# Editing a minibinder against ribosomal protein bS6

The target is bacterial small ribosomal subunit protein bS6.

Target sequence: MNNYEVVFIVRPDADENIIKGTIQKVSETVGNLKGQIIKTEEWGKRRLAYAIKKHSEGNYIMVNMSSTPETCKEVERVLRLSEDVIRYQAVRKVEEKTTRKTKKKTTSAHKETNDERKPE

Starting binder: SEIEEWAMELFKLIFSGASQEELREYVKRFAEKFSEEEVRRMLREGKLPEEIRMGLLTYLIFLEDYRAEQ

Predicted complex (target, then binder):
Amino acid sequence: MNNYEVVFIVRPDADENIIKGTIQKVSETVGNLKGQIIKTEEWGKRRLAYAIKKHSEGNYIMVNMSSTPETCKEVERVLRLSEDVIRYQAVRKVEEKTTRKTKKKTTSAHKETNDERKPE
Amino acid sequence: SEIEEWAMELFKLIFSGASQEELREYVKRFAEKFSEEEVRRMLREGKLPEEIRMGLLTYLIFLEDYRAEQ
């Protein structure tokens, strides 16, 4: 399970039902594939730095989710095939790996101590 | 860091309603100064304030179009 941040932009003339429906489709995709939505944020209608399909603005949505890489790819496919989504990007967010290496060693030593002396 | 300052400024431009031309020019300067790899590394490795993350994520959206125009 990885942490992903997915930003997508819905066409500016989409009404609230289309925006919510797109968000719901993403959420259903994640849930059906055993992932978990951490947070969904609607950033509202904002300008684009570049015209996309002749649009100068769009409805910005961010989804933070816990899923497999394969689930993230399926979310990207859903967004790519949507007639209402004009752009998307997904990035993987990773927690600090240096601390994890140290913590892993400490956890292993804990199993050795359960009956005898403290090995840490 | 300098990239965090630039990302915060992009976030502010978007949320204050900067014009498309202002955003486009800022994205151009951002792309000339920082690599995509640096941006993705920041998003992947660091704990960042939400505003800075929003700036960097949005930047990645705009970077695609910046490159298509080059």
């Amino acid at each position: 399970m990885n942490n992903y941040e997915v930003v997508f932009i819905v066409r500016p003339d989409a009404d609230e039902n289309i925006i919510k429906g797109t968000i719901q489709k993403v959420s259903e995709t994640v849930g059906n594939l055993k992932g978990q939505i951490i947070k969904t944020e609607e950033w509202g209608k904002r300008r684009l730095a570049y015209a996309i399909k002749k649009h100068s603005e769009g409805n910005y949505i961010m989804v933070n989710m816990s899923s497999t890489p394969e689930t993230c790819k399926e979310v990207e496919r859903v967004l790519r095939l949507s007639e209402d989504v004009i752009r998307y990007q997904a990035v993987r967010k990773v927690e600090e790996k240096t601390t994890r290496k140290t913590k892993k060693k400490t956890t292993s030593a804990h199993k050795e101590t359960n009956d005898e002396r403290k090995p840490e | 860091s300098e990239i965090e300052e630039w990302a915060m400024e992009l976030f502010k431009l978007i949320f204050s309603g900067a014009s498309q031309e202002e955003l486009r020019e800022y994205v151009k300067r951002f792309a000339e100064k920082f690599s995509e790899e640096e941006v993705r590394r920041m998003l992947r490795e660091g704990k960042l304030p939400e505003e800075i993350r929003m700036g960097l994520l949005t930047y990645l959206i705009f970077l695609e179009d910046y490159r298509a125009e080059q």

All structures and binding outcomes here are computed predictions, and none comes from a laboratory experiment.

## 1. L57I

Leu57, in the binder's fourth helix, rests against the target's Glu5, Val7 and Val91. Swapping it for isoleucine is expected to enhance affinity. Ile57 keeps those partners and adds target Gln89, so its branching may suit this β-sheet surface better. The mutant becomes the baseline.

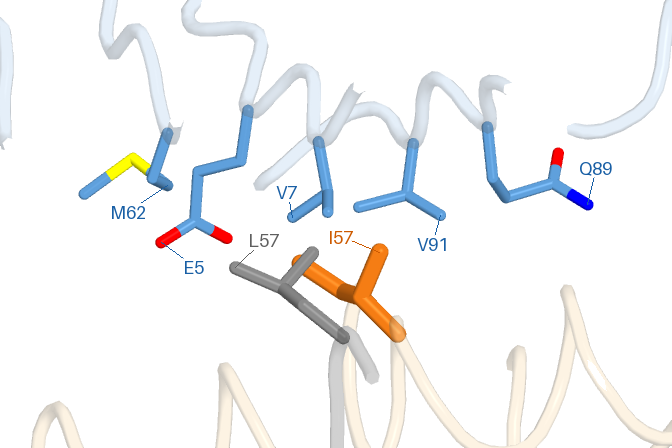
L57I near target Glu5, Val7, Gln89 and Val91, with the old side chain gray, the new one orange and target residues blue. Each close-up shows one of several predicted models, with close polar atoms joined by dashes; the text goes by what most predictions agree on, which may be fewer bonds.

## 2. K47E+T58V

The binder's loop residue Lys47 touches target Glu96, while Thr58 in helix 4 only grazes target Tyr60. The modelled interaction gets stronger, and both edits are kept.

Val58 sits against the target's Trp43 and Tyr60, whereas Glu47 puts a negative charge beside Glu96. Trading a hydroxyl for a methyl near aromatic rings plausibly helps, but neither edit is tested alone.

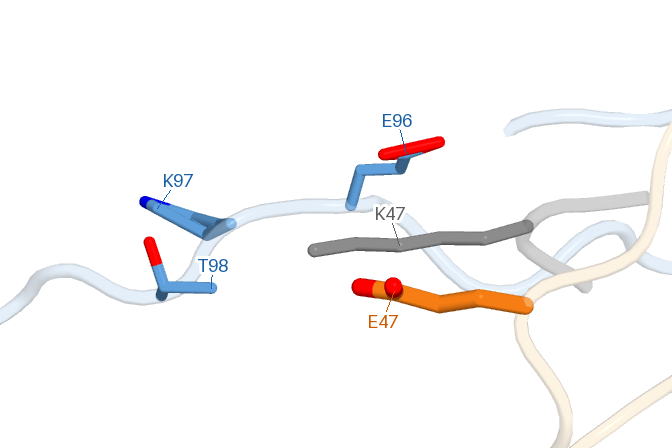
K47E beside target Glu96, Lys97 and Thr98.

## 3. R40P+F62S+D65A

Binder Arg40, in helix 3, brushes target Gln89. In helix 4, Phe62 covers the target's Leu48–Tyr50 loop, and Asp65 touches Tyr50 and forms a salt bridge with target Arg87.

This mutant is expected to be a much weaker binder and is dropped. Ser62 hardly reaches the loop, Ala65 touches it but loses the bridge, and Pro40 has no lasting contact. Lost packing, lost charge pairing and a proline within a helix could all contribute.

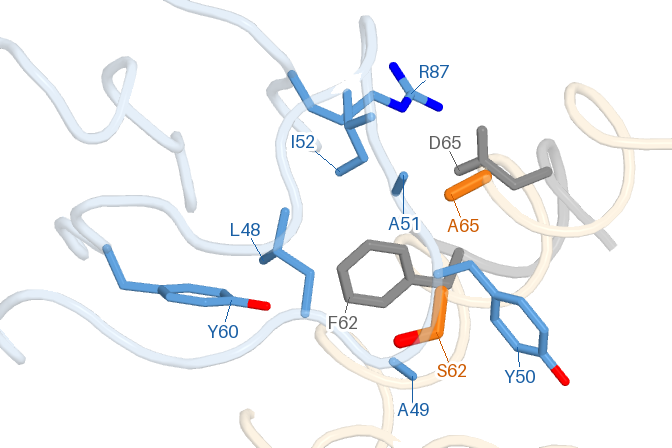
F62S and D65A with the target's Leu48–Ile52 loop, Tyr60 and Arg87.

## 4. F15M+G46A+M54F

Phe15 in binder helix 1 contacts target Trp43 and Arg46, and the loop's Gly46 skims target Val94. Met54 in helix 4 meets target Glu5, Trp43 and Met62.

By the model, the mutant is more likely to bind, so it becomes the baseline. Met15 keeps the same partners, Ala46 grazes target Lys93, and Phe54 spans target Val7, Trp43, Tyr60 and Met62. The ring may fill this hydrophobic patch better, though the three effects cannot be separated.

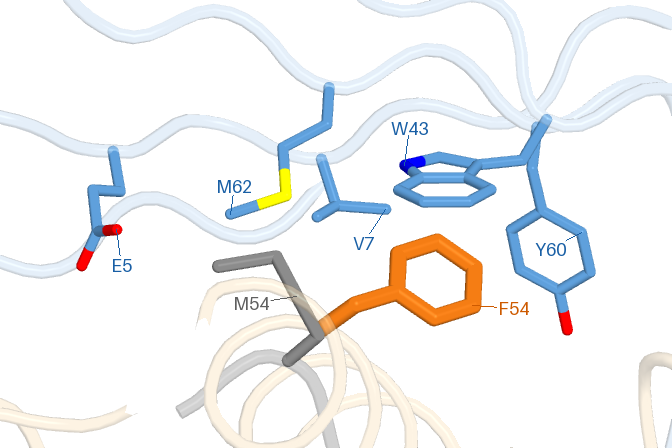
M54F among target Glu5, Val7, Trp43, Tyr60 and Met62.

## 5. F11D

Phe11, in binder helix 1, leans on target Trp43. Aspartate here is expected to reduce affinity, and the baseline stays. Asp11 makes no steady contact, probably because a short, charged side chain cannot cover the indole ring.

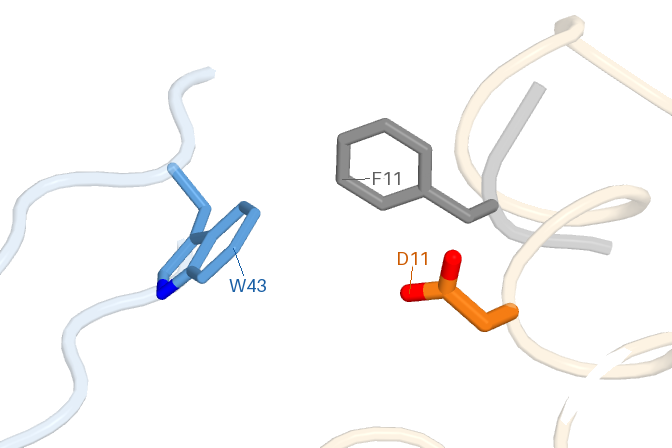
F11D next to target Trp43.

## 6. M15Q+E47Y

Binder Met15 lies against target Trp43 and Arg46, while Glu47 lightly touches target Lys93 and Glu96. The modelled interaction gets weaker, so neither edit stays. Gln15 hydrogen-bonds to Arg46 but leaves Trp43, and Tyr47 finds no stable partner. Uncovering the tryptophan is one possible cause.

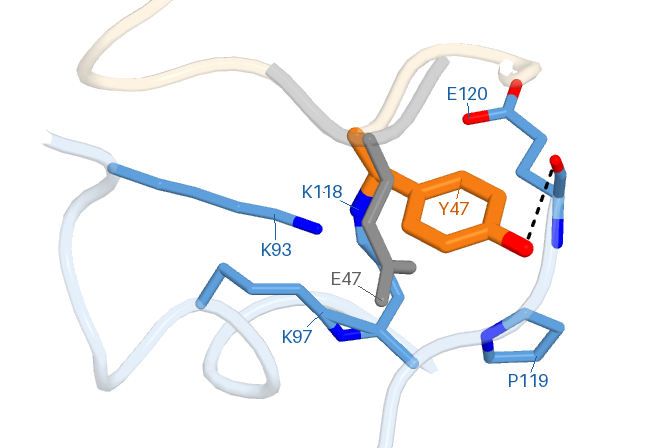
E47Y with target Lys93, Lys97 and Lys118–Glu120.

## 7. E50Q+I61Y

In binder helix 4, Glu50 pairs with target Lys39 and lies against Glu41 and Trp43. Binder Ile61 nestles among target Val7, Ile9, Arg87 and Gln89.

Predicted affinity falls sharply, and the pair is discarded. Gln50 loses the salt bridge and touches target Met62. Tyr61 adds hydrogen bonds to the target backbone, but the binder's Phe54 loses Val7 and its Ile57 loses Gln89. The larger ring may disturb how the helix sits.

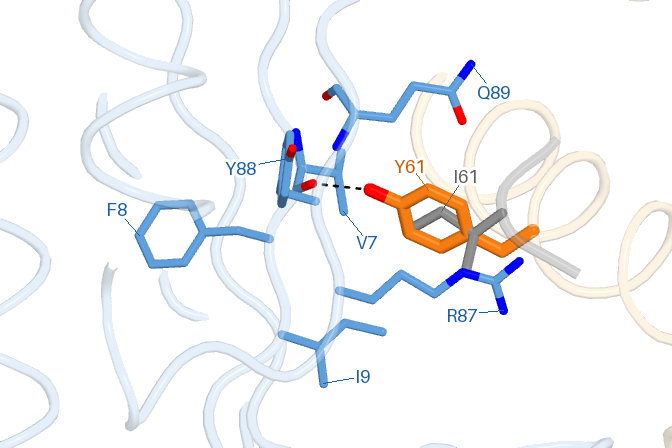
I61Y against target Val7–Ile9 and Arg87–Gln89.

## 8. L23W+R24L

In binder helix 2, Leu23 contacts target Arg47 and Ala49, and Arg24 contacts target Tyr50. The model expects a weaker binder, leaving the baseline in place. Trp23 meets target Leu48 and Ala49, and Leu24 keeps Tyr50, but binder Phe62 loses that tyrosine. Tryptophan's bulk may upset packing around the loop.

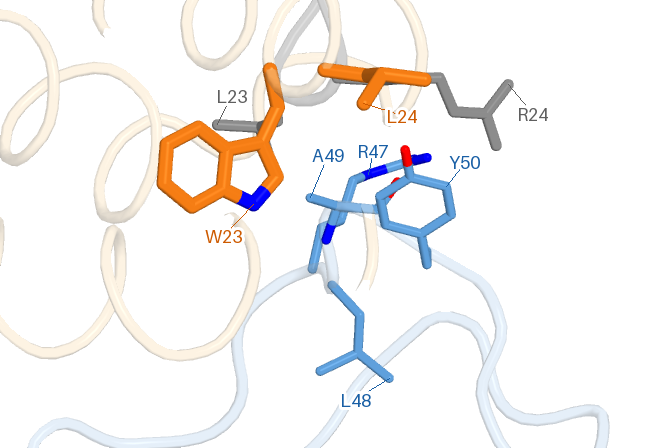
L23W and R24L along target Arg47–Tyr50.

## 9. A46G+E69A

The binder's Ala46 grazes target Lys93, and Glu69, at the end of helix 4, hydrogen-bonds to target Tyr50. Expected affinity is about the same, and the edits are not kept. Gly46 still grazes Lys93, while Ala69 gives up the hydrogen bond, suggesting that it contributes little.

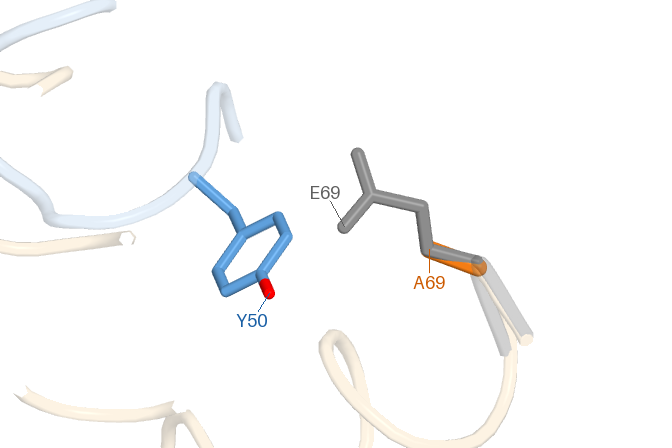
E69A beside target Tyr50.

## 10. E50G+D65A

Binder Glu50 and Asp65 form salt bridges with target Lys39 and Arg87, respectively. Replacing both makes binding less likely, by the model, and the mutant is set aside. Gly50 has no steady contact, and Ala65 retains only target Tyr50. Either missing bridge could be responsible.

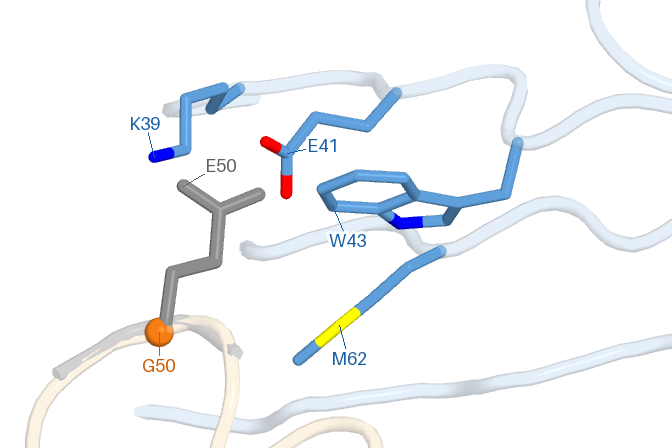
E50G near target Lys39, Glu41, Trp43 and Met62.

## 11. E50G

Now binder Glu50, the partner of target Lys39, changes alone. The modelled interaction is essentially unchanged, and the baseline stands. Gly50 again loses contact, but repulsion from target Glu41 may have been offsetting the bridge. This points to D65A as the likely cost in the previous mutant.

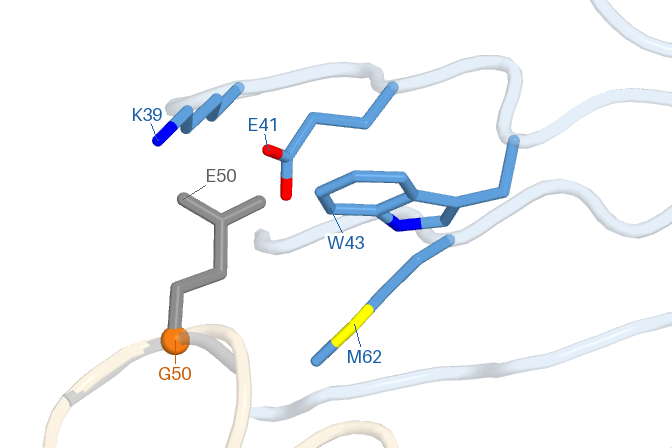
E50G alone, with target Lys39, Glu41, Trp43 and Met62.

## 12. F54Y+D65L

Binder Phe54 occupies the hydrophobic patch around target Trp43, and Asp65 pairs with target Arg87. These edits are expected to reduce affinity and are not adopted. Tyr54 trades target Val7 and Tyr60 for Glu41, while Leu65 touches Arg87 without balancing its charge. Both the added hydroxyl and the missing carboxylate may matter.

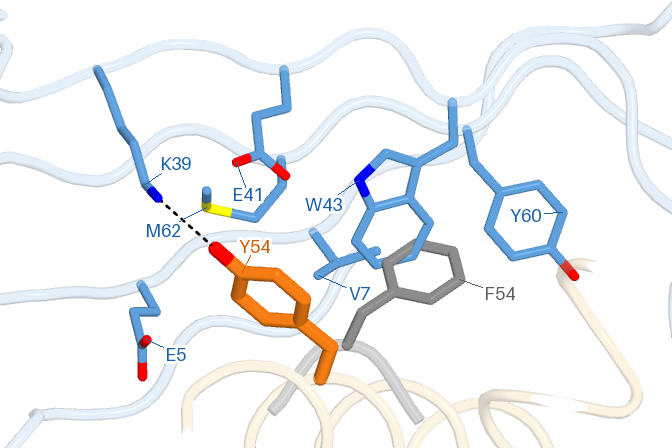
F54Y among target Val7, Glu41, Trp43, Tyr60 and Met62.

## 13. R44K+F54L+F62W

Arg44 in binder helix 3 shares a backbone hydrogen bond with target Val94. Binder Phe54 fills the hydrophobic patch, and Phe62 covers target Leu48–Tyr50 and Ile52.

The mutant is about as likely to bind, by the model, so the baseline holds. Lys44 loses the hydrogen bond and Leu54 covers less of the patch, but Trp62 adds target Ile9 and Arg87 and a hydrogen bond to Tyr60. Gains and losses may cancel.

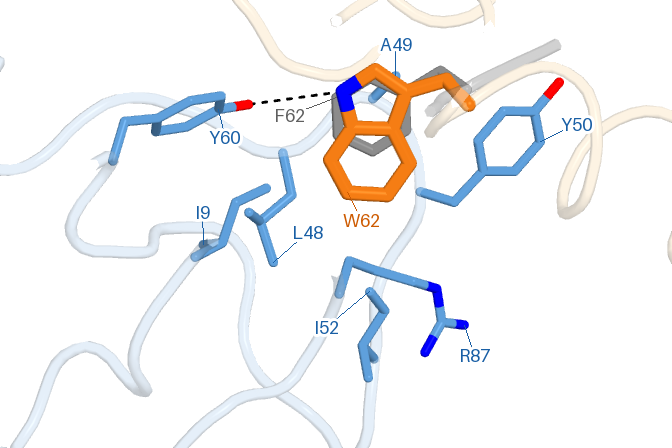
F62W with target Ile9, Leu48–Tyr50, Ile52, Tyr60 and Arg87.

## 14. I61V

Binder Ile61 touches target Val7, Ile9, Arg87 and Gln89. Shortening it to valine leaves predicted affinity roughly level, and isoleucine stays. Val61 keeps only Arg87 and Gln89, so this site seems to tolerate a slightly smaller side chain.

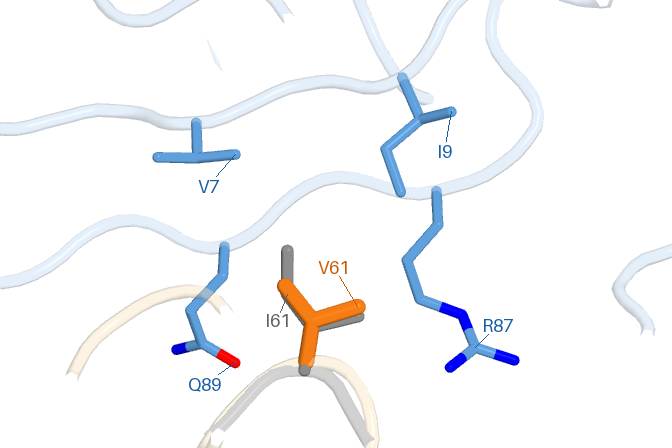
I61V near target Val7, Ile9, Arg87 and Gln89.

## 15. L23A+F54Y+F62W

The binder's Leu23 and Phe62 sit around target Ala49, and its Phe54 lies in the hydrophobic patch. The modelled interaction gets far weaker, and all three edits are dropped.

Ala23 loses target Arg47. Tyr54 hydrogen-bonds to target Lys39 but again leaves Val7 and Tyr60, while Trp62 hydrogen-bonds to Tyr60. Since Trp62 is tolerated in mutant 13, the other edits are likelier causes, though neither is isolated.

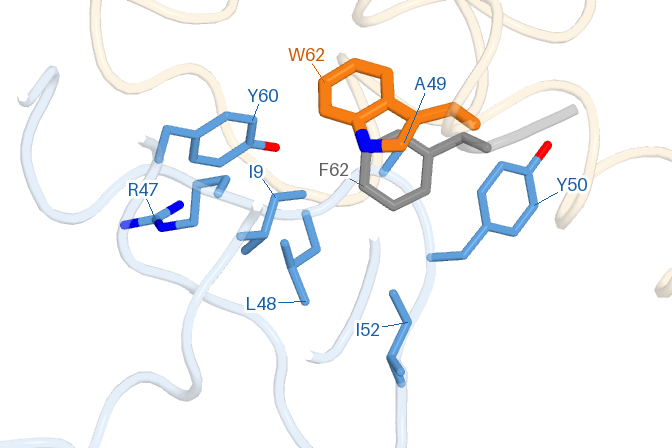
F62W beside target Ile9, Arg47–Tyr50, Ile52 and Tyr60.

## 16. A46G

Ala46, in a binder loop, makes only glancing contact with target Lys93. Restoring glycine has no clear effect on expected affinity, so alanine remains. Gly46 touches just as lightly, suggesting that mutant 4 owes its gain to F15M, M54F or both.

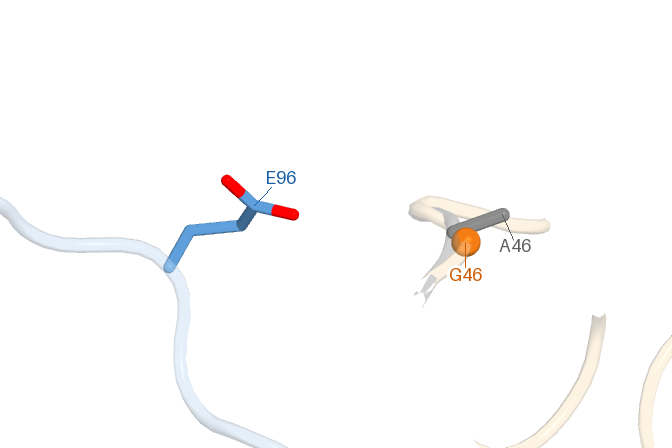
A46G with target Glu96.

## 17. F11L+E45F+F62H

Binder Phe11 rests on target Trp43, Glu45 in helix 3 has no steady partner, and Phe62 covers the target's Tyr50 loop. A weaker binder is predicted, and the baseline is retained.

Leu11 scarcely reaches Trp43, and Phe45 only skims the target around Val94. His62 hydrogen-bonds to target Tyr60 but loses Tyr50 and Ile52. The new bond probably cannot make up for the lost hydrophobic contact.

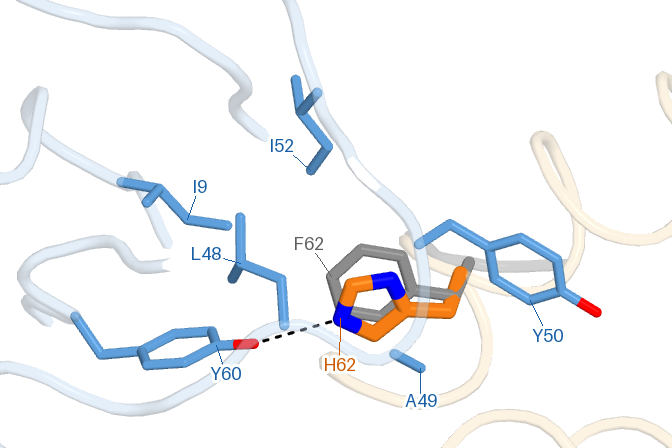
F62H near target Ile9, Leu48–Tyr50, Ile52 and Tyr60.

## 18. Q20Y+Y66W

Gln20 in binder helix 2 hydrogen-bonds to the backbone of target Leu48 and touches Ala49 and Tyr50. Binder Tyr66, in helix 4, also contacts Tyr50.

The pair is expected to reduce affinity greatly and is discarded. Tyr20 lies along target Ala49–Ala51 without the hydrogen bond, while Trp66 keeps Tyr50. Losing that anchor, or crowding the loop with larger rings, may explain the drop.

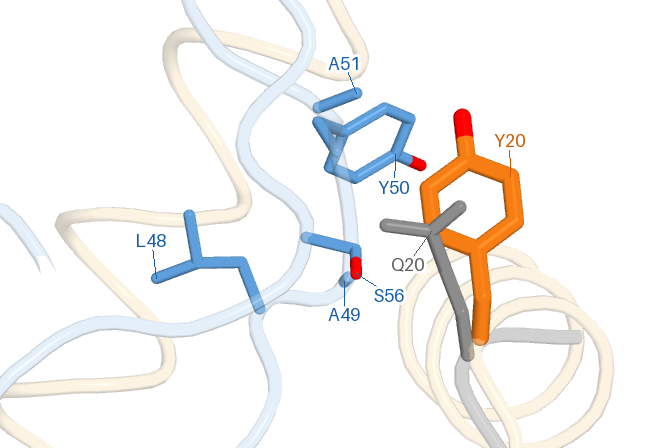
Q20Y along target Leu48–Ala51 and Ser56.

## What bS6 wants from a binder

The best design is mutant 4, which carries F15M+G46A+K47E+M54F+L57I+T58V. Its interface is modelled with confidence, and it is expected to be a much stronger binder than the starting design.

Final sequence: SEIEEWAMELFKLIMSGASQEELREYVKRFAEKFSEEEVRRMLREAELPEEIRFGLIVYLIFLEDYRAEQ

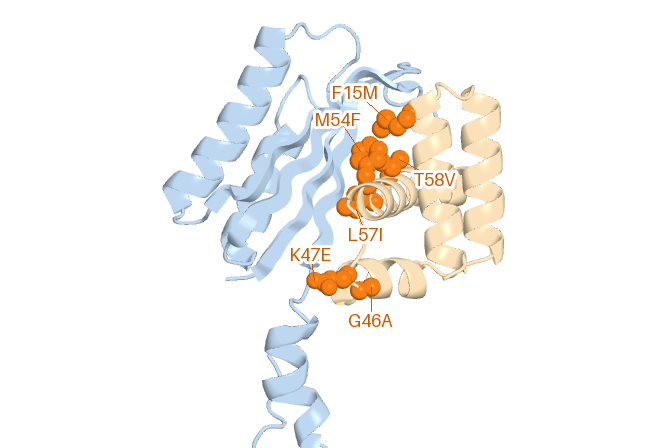
The final complex, with the target pale blue, the binder pale orange and the changed side chains as orange spheres.

The predictions favor a hydrophobic face on binder helix 4, with Phe54, Ile57, Val58 and isoleucine or valine at 61 against the target's sheet. Binder Phe11 and Met15 supply nonpolar cover for target Trp43. Around the target's Tyr50 loop, the preferred binder residues are a large hydrophobic aromatic at 62, leucine at 23 and a glutamine at 20 that bonds to the backbone. Binder Asp65, paired with target Arg87, appears worth keeping, whereas binder positions 46, 50 and 69 tolerate smaller residues.

The model disfavors aspartate at binder position 11. On the less certain evidence of combined edits, it also argues against tyrosine at 20, 54 or 61, polar replacements at 15 or 62, large size changes at 23, removing the charge at 65 and proline within helix 3.